The target is an AlpA family transcriptional regulator from Succinatimonas hippei.

Target sequence: MPKEKLLRPKQTAEMLGCGVSTLWRWVKTLDNFPQPKKISSKITVWKESDLLSWIEQKFSKDEFHA

Starting antibody Fv, numbered sequentially along each chain: VH: QVQLVQSGAEVKKPGASVKVSCKASGYTFTNSEIHWVRQAPGQGLEWMGWIVAGNGKTNYTQMFQGRVTMTRDTSISTAYMEVSRLRSDDTAVYYCARTDLELPTNFRMDVWGKGTTVTVSS VL: QSALTQPPSASGSPGQSVTISCTGTSSDNVDLDYLSWYQQHPGKAPKLMIYEVSKRPSGVPDRFSGSKSGNTASLTVSGLQAEDEADYYCSSVDDNLQEVFGGGTKLTVL

All structures and effects on binding are computed predictions, not measurements.

The first candidate combines H:R108->A, L:D95->E and L:N96->E (H: and L: mark the antibody's heavy and light chains; target residues have no prefix). H:R108, in CDR-H3, has no stable contact. In CDR-L3, L:D95 forms a salt bridge with R8 and rests on P9, while L:N96 lies against K38 and hydrogen-bonds to T44. According to the prediction, these edits make the binder better at holding the target, and the candidate becomes the template for further edits. L:E95 keeps the aspartate's contacts and reaches T44, bonding to its backbone, while L:E96 trades its T44 bond for a salt bridge with K38. H:A108 touches nothing; elsewhere, H:N106 gains S21 and H:V52 loses K28. Long acidic side chains plausibly suit this basic patch, though no edit is isolated.

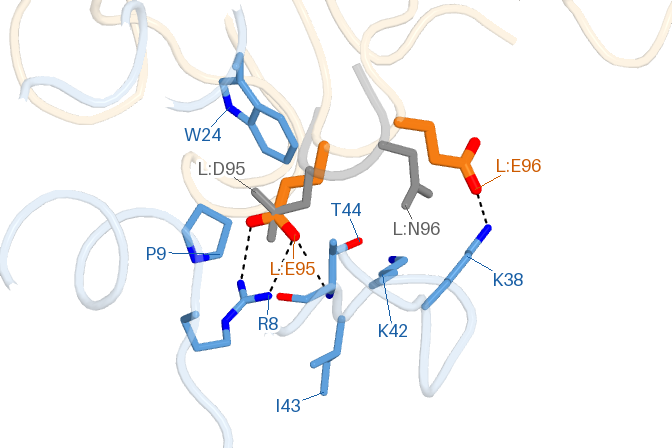
L:D95->E and L:N96->E near R8, K38 and T44, with old side chains gray, new ones orange and target residues blue. These views use one predicted model apiece and draw its polar contacts as dashes; only those that persist from model to model count as bonds in the text.

L:E95->P replaces the glutamate that engages R8, P9 and T44. Here, predicted binding gets much worse. No reliable pose emerges, probably because proline cannot form the salt bridge and constrains the loop's backbone.

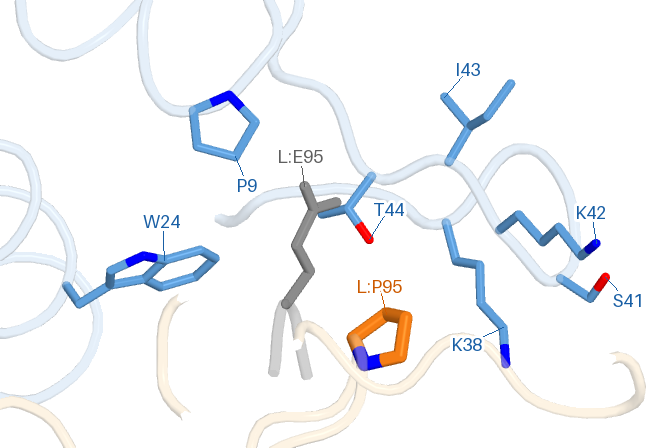
L:E95->P near P9, K42 and T44.

Next come H:E33->S, L:D28->N and L:D31->G. H:E33, in CDR-H1, forms a salt bridge with K28, whereas the CDR-L1 aspartates have no lasting contacts in this template. The edits yield a binder expected to grip the target far less firmly, and its placement is uncertain. Losing the partner of K28 is a plausible cause, but all three edits remove negative charge facing a basic target.

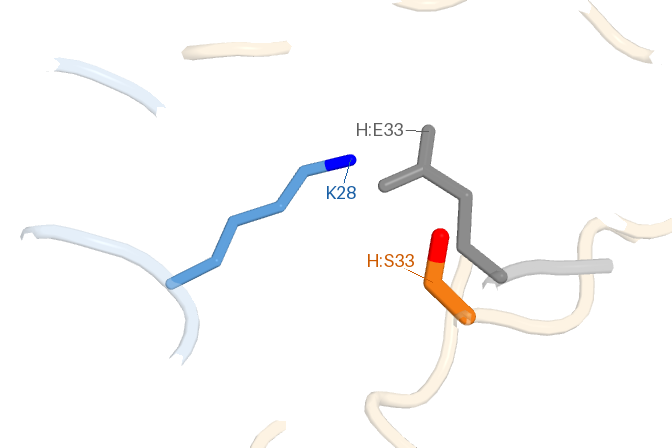
H:E33->S beside K28.

L:L97->H alters a CDR-L3 leucine nestled against W24 and K28. Relative to the template, the variant is predicted to bind much worse. Histidine retains both contacts and adds a hydrogen bond to K28, but the pose shifts. Although other contacts form, H:N106 loses S21 and H:F107 loses W24. This spot seems to prefer a nonpolar side chain to an extra hydrogen bond.

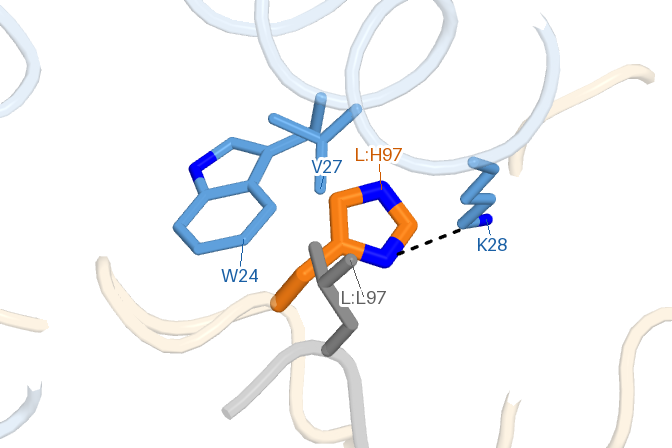
L:L97->H among W24, V27 and K28.

L:Y34->V shortens a CDR-L1 residue that covers V20 and S21 and hydrogen-bonds to the S21 backbone. The prediction makes this binder much worse at holding the target, with no dependable pose. Valine is hydrophobic, but likely too short to replace the ring against this helix.

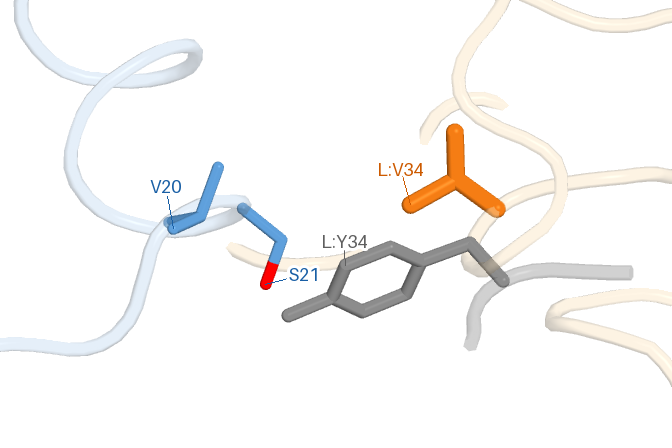
L:Y34->V beside V20 and S21.

L:Y34->G removes the same side chain from V20 and S21 altogether. Computed binding again gets much worse, and the complex cannot be placed with confidence. As with valine, both ring and hydroxyl disappear, so either loss could matter.

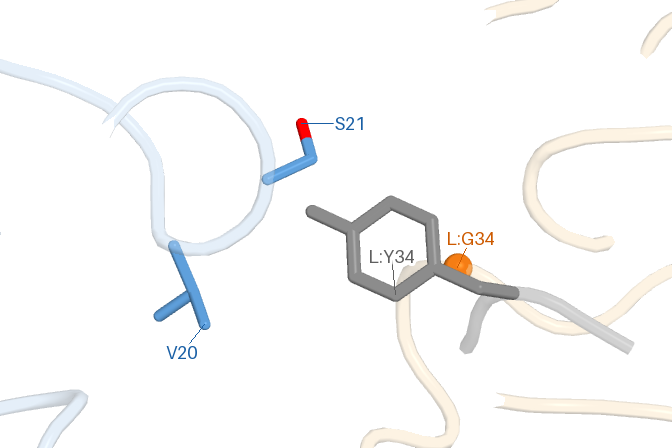
L:Y34->G beside V20 and S21.

Another candidate joins H:E33->I, H:N106->T and L:E96->D. The glutamates pair with K28 and K38, respectively, and H:N106, in CDR-H3, hydrogen-bonds to S21. The resulting binder is predicted to grip far less firmly than the template and has no trustworthy pose. Isoleucine cannot balance a lysine's charge and aspartate has less reach, but the edits' contributions cannot be separated.

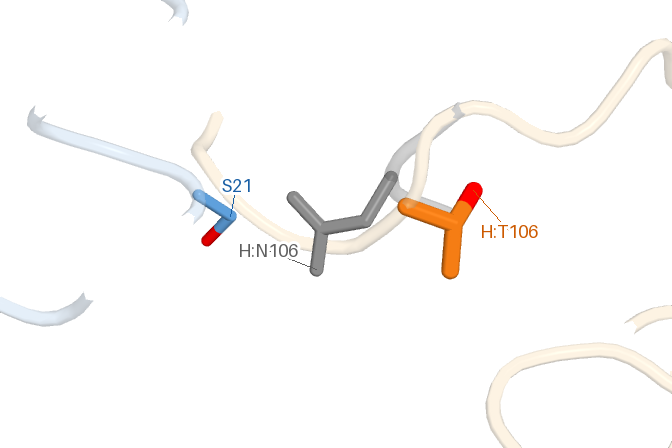
H:N106->T beside S21, with the variant laid onto the earlier design's pose.

H:N106->K and H:F107->R change neighbors in CDR-H3, both touching S21, with the phenylalanine also against W24. Relative to the template, the pair is expected to bind much worse. The pose is unresolved; added positive charge may be unwelcome on a helix that carries R25 and K28.

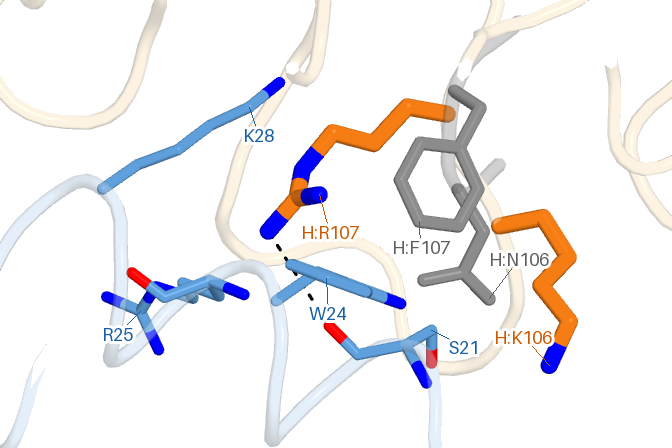
H:N106->K and H:F107->R near S21, W24, R25 and K28.

L:E95->R and L:L97->I replace the salt-bridge partner of R8 and the leucine on W24 and K28. By the prediction, they leave the binder much worse at holding the target. No convincing pose is found. Repulsion between the new arginine and R8 is the likelier cause, although isoleucine's different branching may contribute.

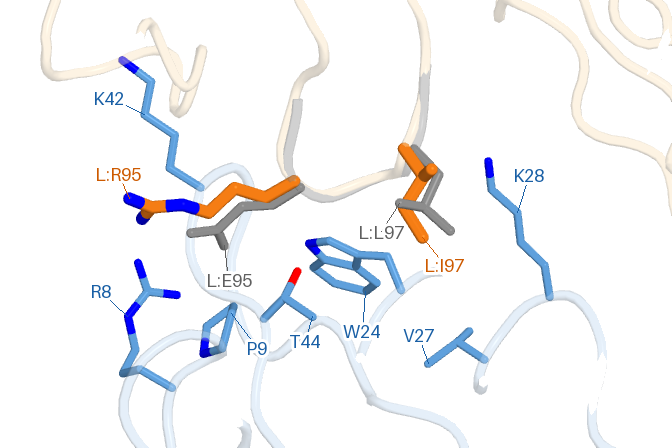
L:E95->R and L:L97->I near R8, W24 and K28, with the variant laid onto the earlier design's pose.

H:E33->L, L:D28->I and L:E95->Y exchange three acids for hydrophobic residues. The glutamates pair with K28 and R8, while L:D28 has no stable partner. Modelled binding gets much worse, leaving the pose in doubt. Greater hydrophobic surface apparently does not compensate for the missing charges.

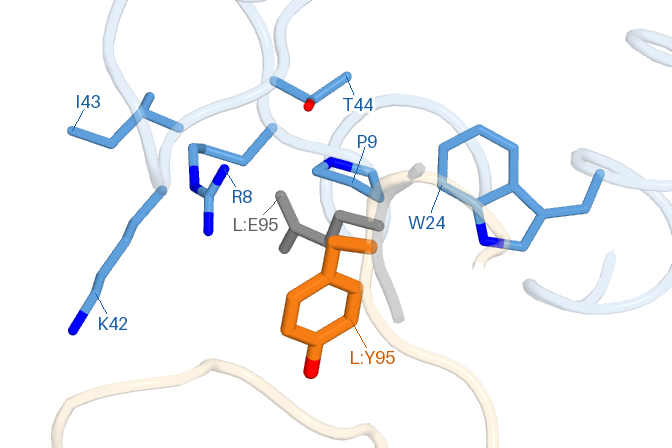
L:E95->Y near R8, P9 and T44, with the variant laid onto the earlier design's pose.

H:K57->Q is tried with L:D28->N and L:Y34->W. H:K57, in CDR-H2, hydrogen-bonds to Q35 and the V27 backbone, L:D28 has no regular contact, and L:Y34 lies on V20 and S21. This yields a binder with a far weaker predicted grip and no settled pose. Glutamine may fall short of the lysine's partners, or tryptophan may be too bulky.

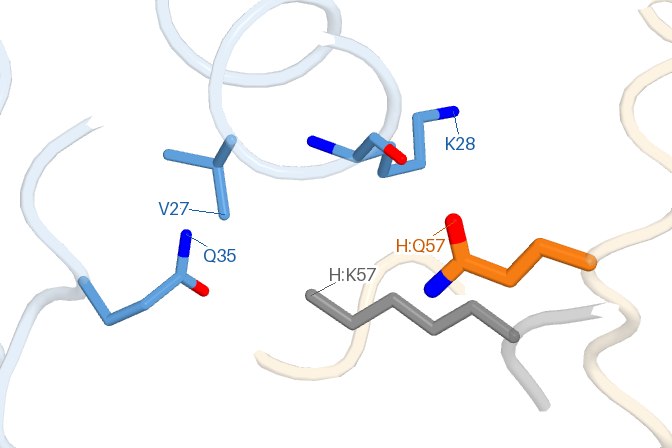
H:K57->Q near V27, K28 and Q35.

H:F107->M replaces the ring that rests on S21 and W24. Relative to the template, this candidate is predicted to bind better, and it becomes the new template. Methionine keeps only S21, H:N106 loses its hold on that serine, and H:L101 now meets R25. A flexible side chain may let CDR-H3 settle more comfortably, but the contacts alone do not explain the gain.

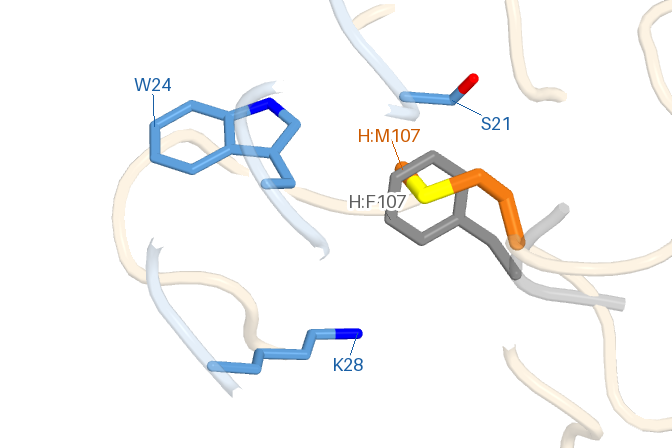
H:F107->M near S21, W24 and K28.

H:L103->G and L:Y34->F remove a CDR-H3 side chain with no stable contact and the hydroxyl of the tyrosine on V20 and S21. According to the prediction, they make the binder better at holding the target, and both enter the template. L:F34 still covers V20 and S21 without the hydrogen bond, H:G103 makes no contact, and H:L101 leaves R25. Given the valine and glycine results, the ring appears to be what counts at L:34, though the gain could come from either edit.

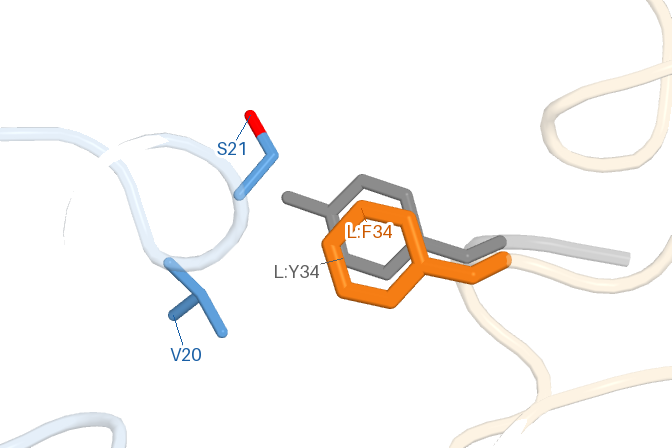
L:Y34->F beside V20 and S21.

H:E102->S, L:N29->V and L:F34->Y follow. H:E102, in CDR-H3, only grazes R25; L:N29, in CDR-L1, leans on K42; and L:F34 covers V20 and S21. With these edits, predicted binding gets worse. H:S102 has no lasting contact, L:V29 keeps K42, and L:Y34 regains its bond to the S21 backbone. That bond is not enough to carry the candidate, and losing an acid near R25 may contribute to the decline.

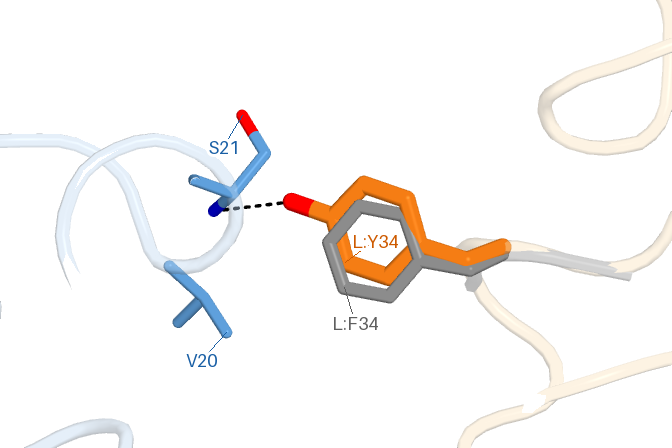
L:F34->Y beside V20 and S21.

H:K57->Q now appears alone, replacing a lysine that bonds to V27 and Q35 and also lies against K28. It yields a binder expected to grip much less firmly than the template. Glutamine merely brushes all three residues, suggesting that lysine's reach and charged hydrogen-bond donor are needed. This edit could by itself account for the earlier combination that contained it.

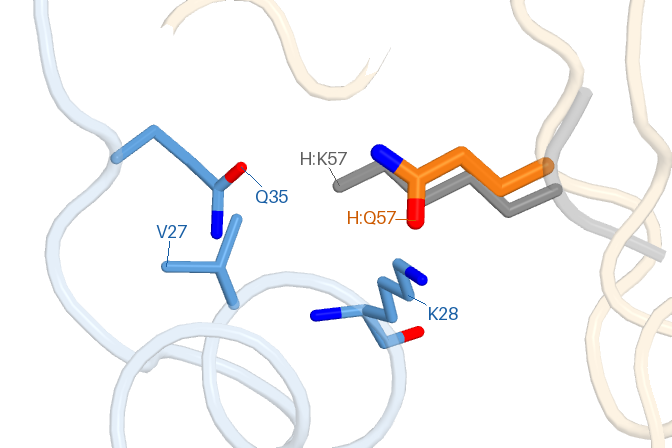
H:K57->Q alone, near V27, K28 and Q35.

L:N29->A trims the asparagine resting on K42. Relative to the template, the variant is expected to bind about the same, and the edit is not kept. Alanine makes no stable contact, so this touch on a target loop seems dispensable.

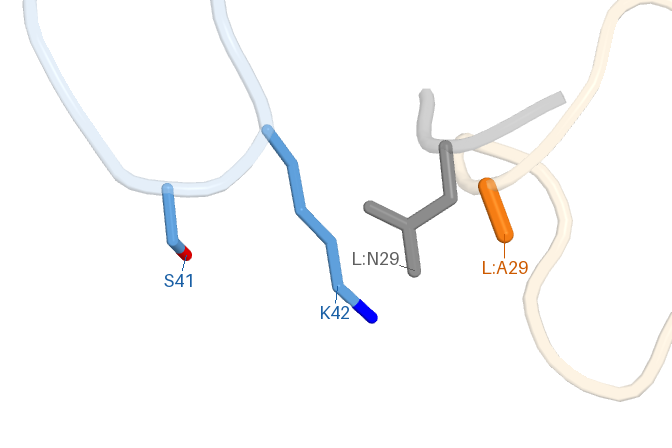
L:N29->A near S41 and K42.

L:D28->G removes an aspartate that, in the current template, forms a salt bridge with R8 and lies against K42. The prediction makes the binder no better or worse at holding the target, and the template stands. Glycine loses both contacts, while the L:S26 backbone gains a hydrogen bond to K42. That bond may compensate, or L:E95 may be a sufficient partner for R8.

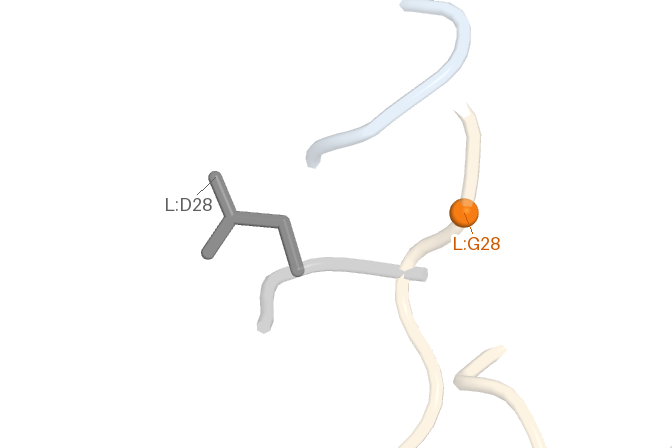
L:D28->G with the old binder laid onto the new pose, where no target residue is close enough to be drawn.

The best design overall carries H:L103->G, H:F107->M, H:R108->A, L:Y34->F, L:D95->E and L:N96->E. It is predicted to bind far better than the starting antibody, with moderate confidence in its interface.

Best design: VH: QVQLVQSGAEVKKPGASVKVSCKASGYTFTNSEIHWVRQAPGQGLEWMGWIVAGNGKTNYTQMFQGRVTMTRDTSISTAYMEVSRLRSDDTAVYYCARTDLEGPTNMAMDVWGKGTTVTVSS VL: QSALTQPPSASGSPGQSVTISCTGTSSDNVDLDFLSWYQQHPGKAPKLMIYEVSKRPSGVPDRFSGSKSGNTASLTVSGLQAEDEADYYCSSVDEELQEVFGGGTKLTVL

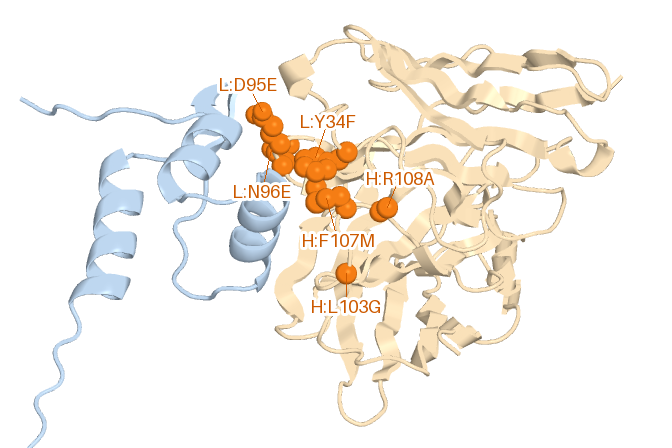
The whole final complex, with the target pale blue, the binder pale orange and side chains that differ from the start as orange spheres.

For this target, the predictions favor acidic side chains facing its basic residues: glutamate at L:95 for R8, at L:96 for K38 and at H:33 for K28, although the last two are changed only alongside other edits. L:D33 adds an untested salt bridge with K10. K28 is further enclosed by H:W50, H:N55 and H:K57, where lysine's reach to V27 and Q35 is preferred to glutamine. Along the helix from V20 to K28, the favored side chains are nonpolar: phenylalanine at L:34, methionine at H:107 and leucine at L:97. L:28 and L:29, near K42, each tolerate a small residue.

The predictions argue against proline at L:95, small residues at L:34, histidine at L:97, and combinations that strip the acid from H:33 or L:95 or add positive charge near S21. An extra hydrogen bond or salt bridge does not by itself promise better predicted binding.